Target, coenzyme PQQ synthesis D from Oscillatoriales: MNISFTQKVVLTDNFFLAEDEGGIFIVNAQQEGQDFLLDDVAAQMLFALVGSDSIQEAYEDILELEEVDPEVFKNDLLEYIEDLKNDGIIKIIHQKDKLYQEDMVS

Starting design, a 69-residue minibinder: PNIYFEVHSEKQGLDRAYAYGENVEDVKVEVLENGNVLILLFYKSRKVIVVEYDDGKFKPIDEFILPQQ

The predicted pose of the binder on its target:
């Protein structure tokens, strides 16, 4: 819900990705029967997310490669992130600390 | 972390495995005599998870803790 584009996405530790001739799978390494074959768009989004330093970077990388409406794609990407998070497949990591940000105003 | 390993098994067709988890420190693959592929995930905690790949199917088959050092 409150996802910031400065945040980073990582796979939850017990999931990994695998590729065979049929495509890209999300695989649960600890639970049989919990692997998911991704369509091309889903795979592209996931690799961009986990391979980038931030959601913003993943968003921009895909926009440079694909002929899509930016606002439509933004909503699709956010929905995908929320779905993956709710299924426990990813975690969203805050960027660095903000320890001094409030103190600097004084 | 962006850990990945390329796999080429003439029988099974598994191409790559990727680990992006914060606590995964290594991935290794082994091609078995029957052509199936073992994917081993090594964690910072010394945990190892073993997944067997057979023609589009992934099955966790083992989990154990490596001895310290």
């Amino acid at each position: 819900m409150n996802i910031s584009f400065t945040q980073k996405v990582v796979l939850t530790d017990n999931f990994f990705l695998a590729e065979d001739e049929g495509g890209i799978f999300i695989v649960n390494a600890q639970q049989e029967g919990q692997d998911f074959l991704l369509d091309d768009v889903a795979a592209q989004m996931l690799f961009a997310l986990v391979g980038s330093d931030s959601i913003q970077e993943a968003y921009e990388d895909i926009l440079e490669l694909e002929e899509v409406d930016p606002e439509v794609f933004k909503n699709d990407l956010l929905e995908y992130i929320e779905d993956l998070k709710n299924d426990g497949i990813i975690k969203i990591i805050h960027q660095k600390d903000k320890l001094y940000q409030e103190d600097m105003v004084s | 972390p962006n850990i990945y390993f390329e796999v080429h098994s003439e029988k099974q067709g598994l191409d790559r495995a990727y680990a992006y988890g914060e606590n995964v420190e290594d991935v290794k693959v082994e091609v078995l005599e029957n052509g199936n592929v073992l994917i081993l995930l090594f964690y910072k905690s010394r945990k190892v998870i073993v997944v067997e790949y057979d023609d589009g199917k992934f099955k966790p088959i083992d989990e154990f803790i490596l001895p310290q050092q």

The site centred on a target strand whose Leu17 and Glu19 formed backbone hydrogen bonds with the binder's second strand. Beside this pairing, binder Tyr18 and Tyr20 covered a hydrophobic patch formed by target Leu11, Leu17, Phe47 and Val50. The binder's later strands lay over target Phe16, Phe25, Val27 and the loop from Ala29 to Glu32, while target Asp13 and Asp20 provided polar contacts. All structures and outcomes reported here were computed, and they remain plausible predictions that no experiment has checked.

## Mutant 1

Changing arginine 16 to leucine and glycine 56 to methionine gave a mutant that scored below the starting design. In the second strand, leucine lost the arginine's salt bridge and backbone hydrogen bond to target Glu19, and binder Tyr18 and Tyr20 also lost contacts. The loop methionine gained packing against target Phe25, but the two effects could not be separated, and neither mutation was kept.

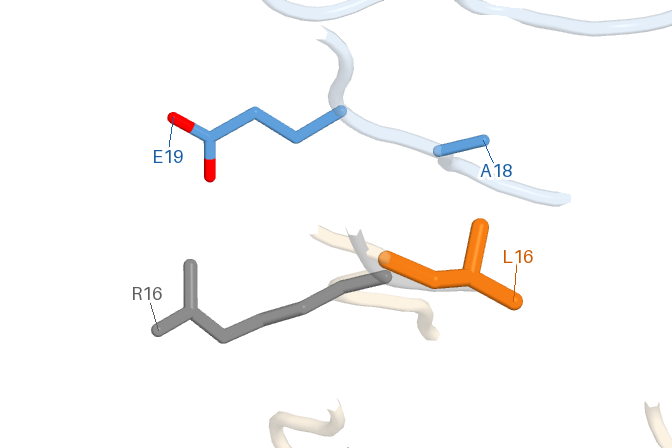
Arginine 16 to leucine near target Ala18 and Glu19, with the old side chain gray, the new one orange and target residues blue. In every panel, a dashed line is a polar contact in that particular model; the description keeps to bonds found in a majority of the models.

## Mutant 2

Alanine 17 to valine scored above the starting design and became the current lead. The second-strand alanine had only grazed target Leu17 and Ala18, whereas valine rested against target Phe16. Binder Phe58 also reached that ring, and binder Gly13 gained a backbone hydrogen bond to target Glu21. Valine's larger hydrophobic surface and preference for strands may both have helped.

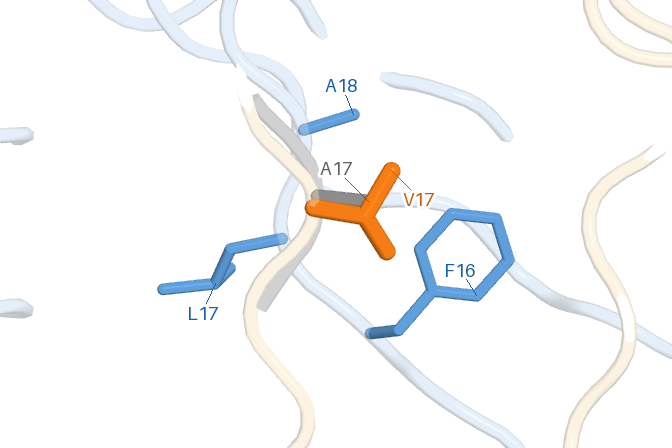
Alanine 17 to valine, with target Phe16, Leu17 and Ala18.

## Mutant 3

Phenylalanine 58 to threonine, in the sixth strand, scored level with the current lead and was not kept. The ring had spanned target Phe16, Ala18, Phe25, Val27 and Asp35. Threonine retained the Val27 contact and hydrogen-bonded to Asp35, which perhaps offset the lost packing.

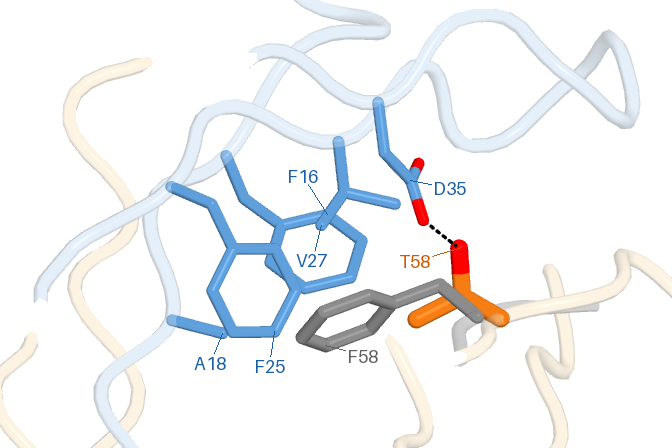
Phenylalanine 58 to threonine, with target Phe16, Ala18, Phe25, Val27 and Asp35.

## Mutant 4

With alanine 19 to valine, the design scored above the current lead and replaced it. Alanine had made no consistent target contact, and valine only brushed target Phe16, while binder Phe58 lost its contact with that ring. These contacts did little to explain the gain; valine may instead have steadied the second strand.

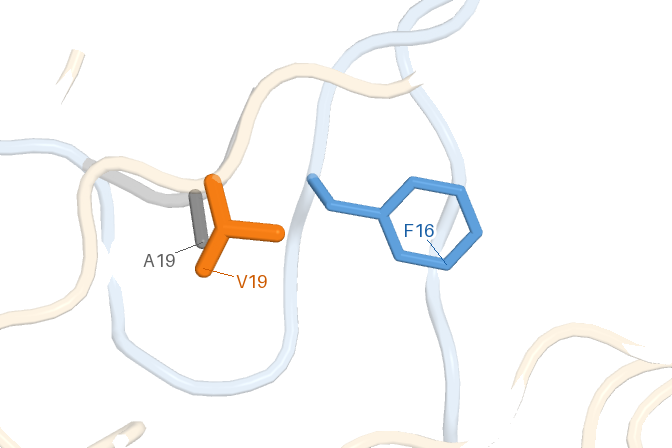
Alanine 19 to valine beside target Phe16.

## Mutant 5

Arginine 16 to proline, combined with isoleucine 49 to threonine, scored far below the current lead. Proline lacks the amide hydrogen used in strand pairing, and the arginine's bonds to target Glu19 disappeared. The binder shifted, its Tyr18 backbone now pairing with target Glu19 instead of Leu17. In the fifth strand, threonine kept contact with target Ala29 but lost Gln30. Disrupted pairing was a likely cause, although neither mutation was tested alone.

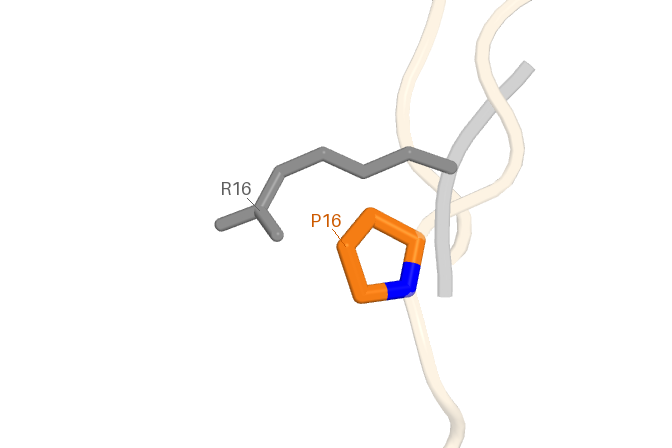
Arginine 16 to proline, with the old binder overlaid on the new pose.

## Mutant 6

The pairing of tyrosine 18 to methionine with glutamate 63 to threonine scored below the current lead. Methionine preserved the backbone bond to target Leu17 and lay against Leu17, Ala18 and Phe47, but had no hydroxyl to offer Glu19. In the sixth strand, threonine gave up a marginal contact with target Gln30. The missing tyrosine hydrogen bond may have mattered, but its share was not isolated.

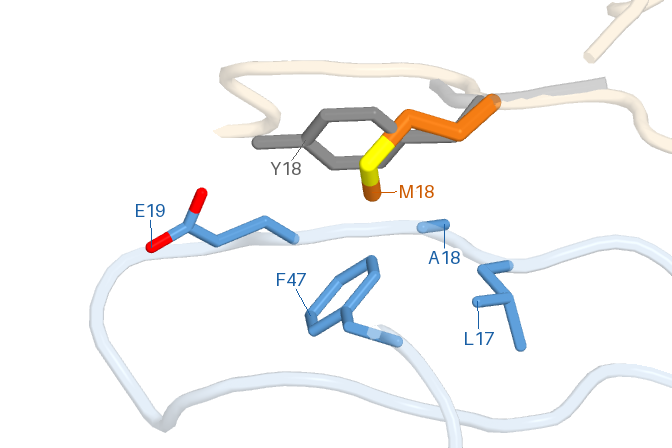
Tyrosine 18 to methionine, with target Leu17, Ala18, Glu19 and Phe47.

## Mutant 7

Tyrosine 20 to phenylalanine scored below the current lead. From this loop position, both rings contacted target Leu11, Leu17, Phe47 and Val50. The predictions thus preferred the ring with a hydroxyl, for a reason the contacts did not reveal.

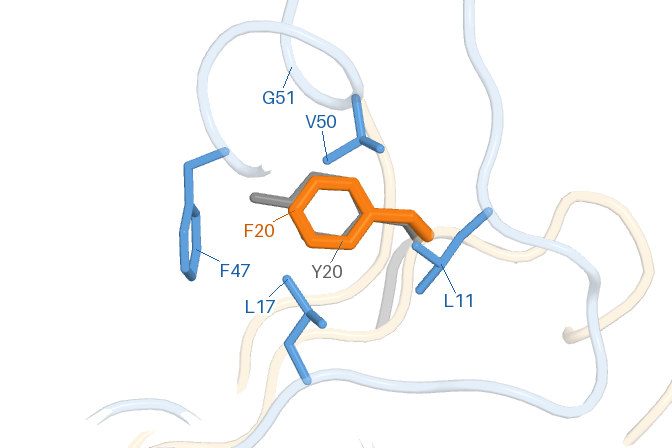
Tyrosine 20 to phenylalanine, with target Leu11, Leu17, Phe47, Val50 and Gly51.

## Mutant 8

Arginine 16 to histidine scored about the same as the current lead, which was retained. Histidine kept the backbone hydrogen bond to target Glu19 without the salt bridge. Together with the leucine and proline mutants, which lost both, this suggested that backbone pairing mattered more here than charge.

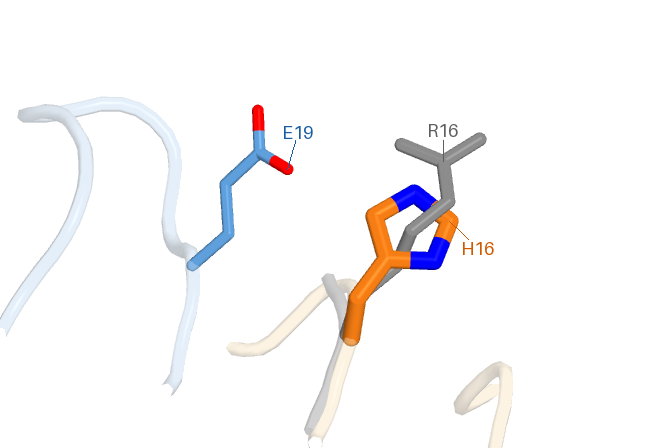
Arginine 16 to histidine beside target Glu19.

## Mutant 9

The mutant carrying glycine 21 to histidine scored below the current lead. Glycine had only skimmed target Asp13, whereas histidine contacted target Leu11, Thr12 and Asp13 and hydrogen-bonded to the Leu11 backbone. The added contacts did not account for the decline; the binder loop may have relied on a conformation that glycine adopts more easily.

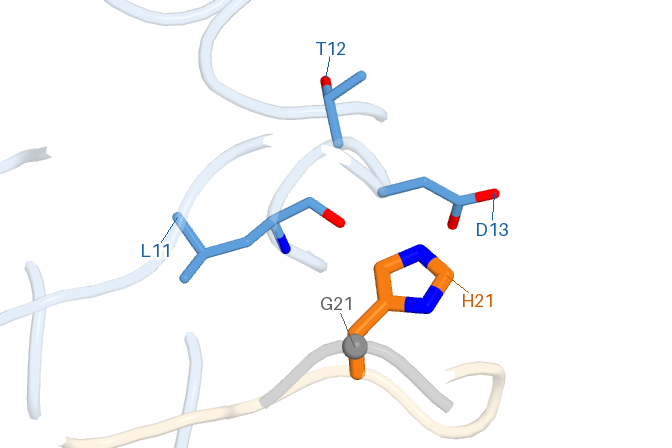
Glycine 21 to histidine, with target Leu11, Thr12 and Asp13.

## Mutant 10

Shortening leucine 41 to valine in the fourth strand scored below the current lead. Leucine had rested on target Phe16, which valine scarcely reached. Binder Tyr43 also lost its hydrogen bond to the target Asp13 backbone, and binder Ile49 its contact with target Gln30. New contacts from binder Val19 to target Phe16 and binder Lys47 to target Asn14 apparently did not compensate.

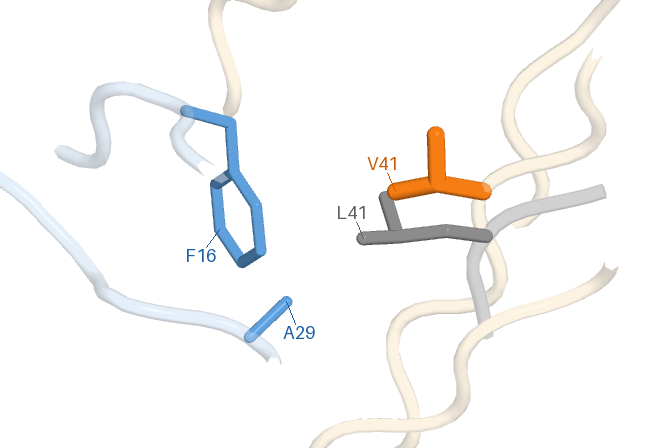
Leucine 41 to valine, with target Phe16 and Ala29.

## Mutant 11

Leucine 14 to lysine scored far below the current lead. Both made only glancing contacts, leucine with target Ala18 through Asp20 and lysine with target Glu21. Further along the second strand, however, binder Asp15 and Tyr18 lost hydrogen bonds to target Glu19, and binder Val17 left target Phe16. Despite the acidic residues nearby, lysine seemed to unsettle the strand.

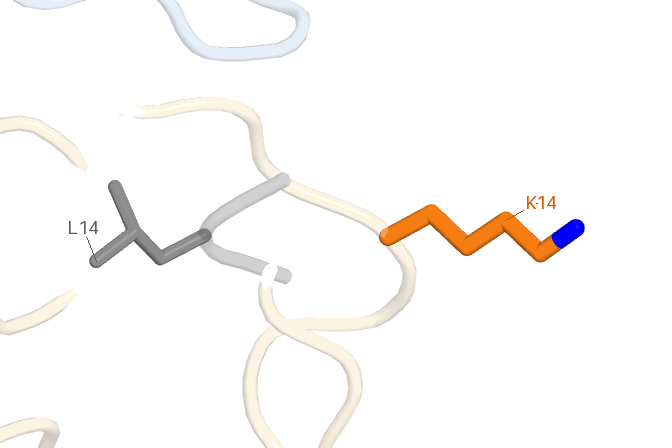
Leucine 14 to lysine, with the old binder superimposed on the new pose.

## Mutant 12

Together, isoleucine 49 to valine and valine 51 to phenylalanine scored far below the current lead. Both lay in the fifth strand. The smaller residue 49 lost target Gln30 and hardly met Ala29, while the new ring added target Val27 to its position's contacts with Phe16 and Ala29. Binder Pro60 lost target Gln30 and Gln31, suggesting that the redistributed bulk fitted this target loop less well.

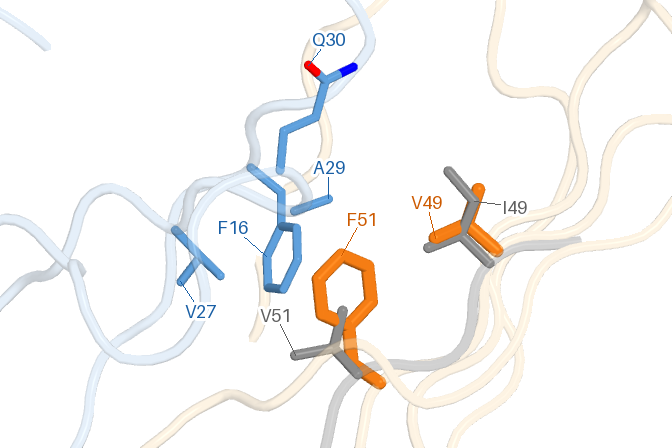
Valine 51 to phenylalanine and isoleucine 49 to valine, with target Phe16, Val27, Ala29 and Gln30.

## Mutant 13

Leucine 14 to isoleucine with aspartate 15 to leucine scored above the current lead, and both mutations were carried forward. The new second-strand residues touched target Glu19 and Asp20 only lightly. Removing the aspartate took a negative charge away from Glu19, although that target residue lost its backbone bond to binder position 15 and its salt bridge to binder Arg16. Binder Gly56 gained a hydrogen bond to target Asp20, and binder Phe58 regained target Phe16. Reduced repulsion and isoleucine's strand preference could each have contributed.

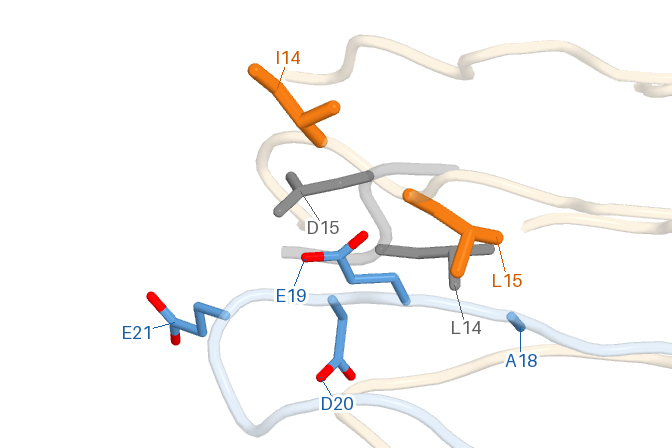
Aspartate 15 to leucine and leucine 14 to isoleucine, with target Ala18, Glu19, Asp20 and Glu21.

## Mutant 14

A mutant combining leucine 15 to lysine and tyrosine 20 to leucine scored far below the current lead. Lysine restored the backbone bond to target Glu19 and lay against Asp20 and Glu21, and the binder's Arg16 salt bridge returned. Leucine at position 20, however, no longer reached target Phe47, and binder Glu22 and Gly56 lost hydrogen bonds to target Asp13 and Asp20, respectively. Poorer coverage of the hydrophobic patch was one possible cause, though lysine could also have contributed.

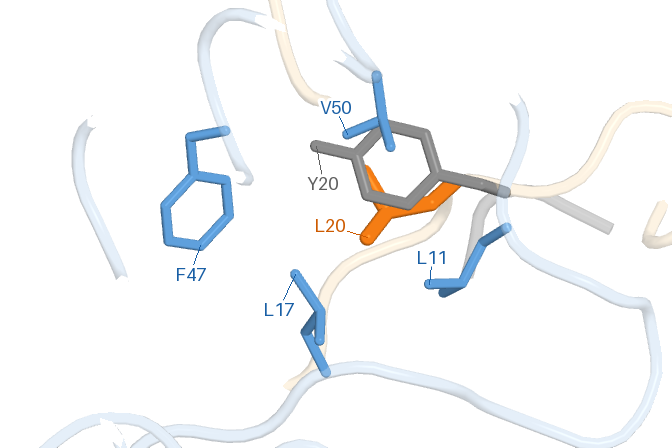
Tyrosine 20 to leucine, with target Leu11, Leu17, Phe47 and Val50.

## Mutant 15

Proline 1 to lysine plus tyrosine 20 to phenylalanine scored below the current lead. Neither residue at the binder's N-terminus engaged the target consistently. Phenylalanine kept the tyrosine's contacts and added target Gly51, while binder Gly56 lost its bond to target Asp20. The result agreed with that of the phenylalanine mutation alone.

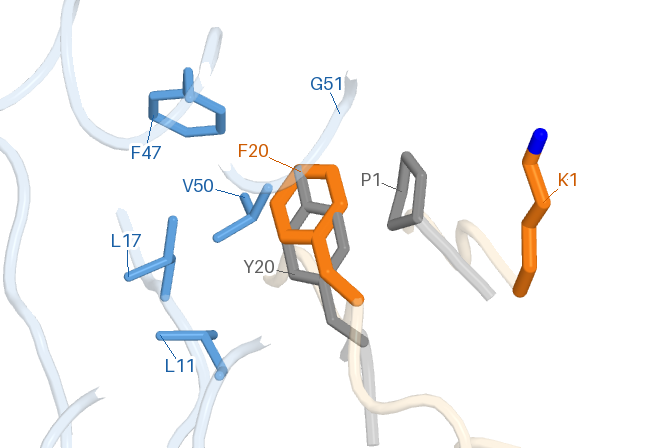
Tyrosine 20 to phenylalanine and proline 1 to lysine, with target Leu11, Leu17, Phe47, Val50 and Gly51.

## Mutant 16

Glutamate 63 to serine scored on a par with the current lead and was not adopted. The shorter side chain lost the sixth-strand glutamate's hydrogen bond to target Gln30 and found no replacement, so that bond appeared dispensable.

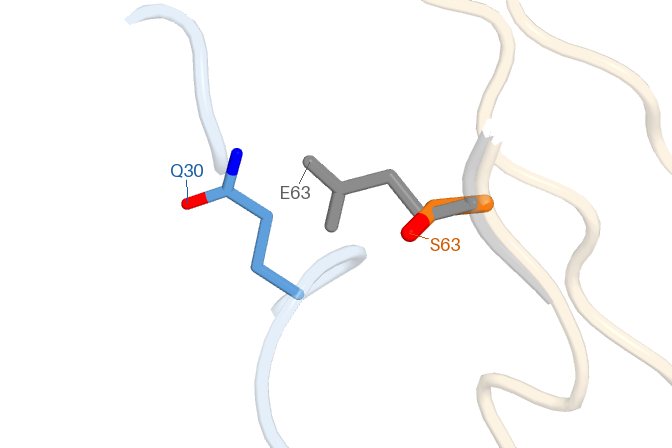
Glutamate 63 to serine near target Gln30.

## Mutant 17

Changing lysine 59 to histidine left the design about even with the current lead, which stayed in place. Both sixth-strand residues leaned against target Glu32, and histidine added a hydrogen bond to it. Any benefit may have been cancelled by the loss of the bond between binder Gly56 and target Asp20.

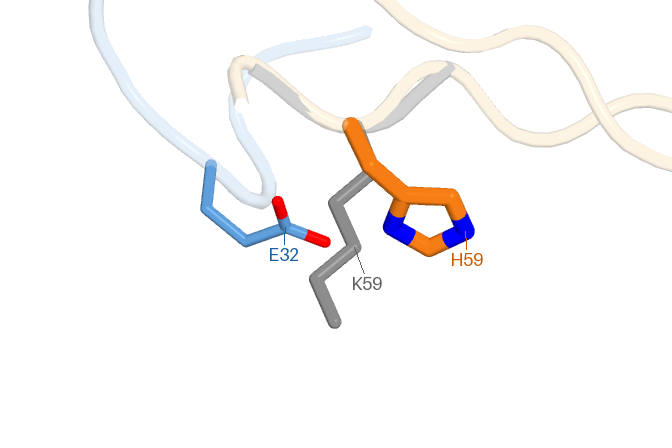
Lysine 59 to histidine beside target Glu32.

## Mutant 18

Tyrosine 18 to isoleucine scored far below the current lead. Isoleucine maintained the backbone pairing and the packing with target Leu17 and Phe47, but its side chain could not hydrogen-bond to target Glu19. Binder Gly56 and Phe58 also lost contacts with target Asp20 and Phe16, respectively. As with methionine, hydrophobic contact alone seemed unable to replace a ring bearing a hydroxyl.

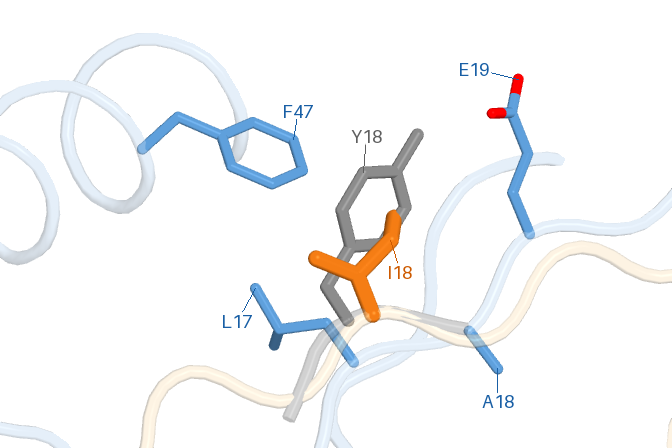
Tyrosine 18 to isoleucine, with target Leu17, Ala18, Glu19 and Phe47.

## Mutant 19

Isoleucine 14 to valine scored much like the current lead and was not kept. Each only grazed target Glu19 and Asp20. Both are hydrophobic and branched near the backbone, so they probably supported the second strand similarly.

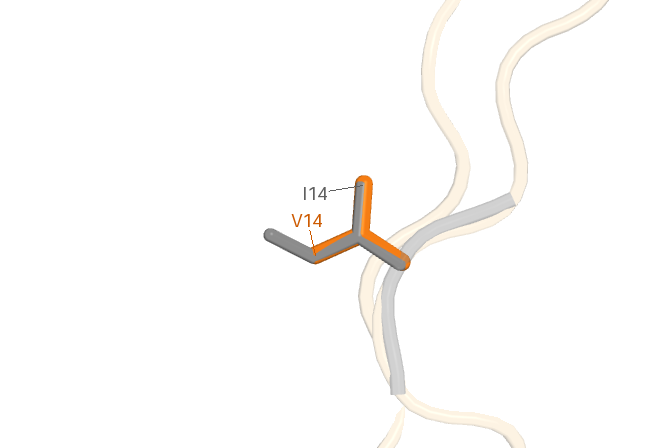
Isoleucine 14 to valine in the binder.

## The final design

The best design overall was mutant 13: PNIYFEVHSEKQGILRVYVYGENVEDVKVEVLENGNVLILLFYKSRKVIVVEYDDGKFKPIDEFILPQQ

It carried leucine 14 to isoleucine, aspartate 15 to leucine, alanine 17 to valine and alanine 19 to valine. It scored far above the starting design, and its interface was predicted with confidence.

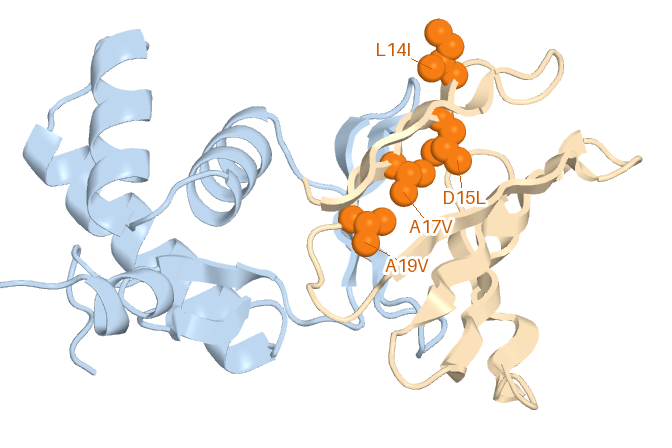
The final complex, with the target pale blue, the binder pale orange and side chains that differ from the start as orange spheres.

The predictions favored a binder strand paired with target Leu17 and Glu19 through the backbones of binder positions 18 and 16. Along that strand they preferred valine at 17, against target Phe16, and at 19, together with isoleucine or valine at 14 and an uncharged leucine at 15. Tyrosine was the best residue tried at both 18 and 20, covering the patch around target Leu17 and Phe47 and, from 18, hydrogen-bonding to Glu19. Position 41 benefited from leucine's reach toward target Phe16, and binder Ile49 and Val51 suited the surface around target Ala29. Binder Asn23, Tyr43 and Tyr53 supplied hydrogen bonds to target Asp13 or Asp20 but were never varied.

Binder positions 58, 59 and 63 tolerated the single mutations tried, as did position 16 when its backbone pairing survived. The predictions disfavored lysine at 14, histidine in place of Gly21, a shorter side chain at 41 and replacement of either interface tyrosine at 18 or 20. They also disfavored combinations that broke the pairing at 16 or moved bulk from 49 to 51.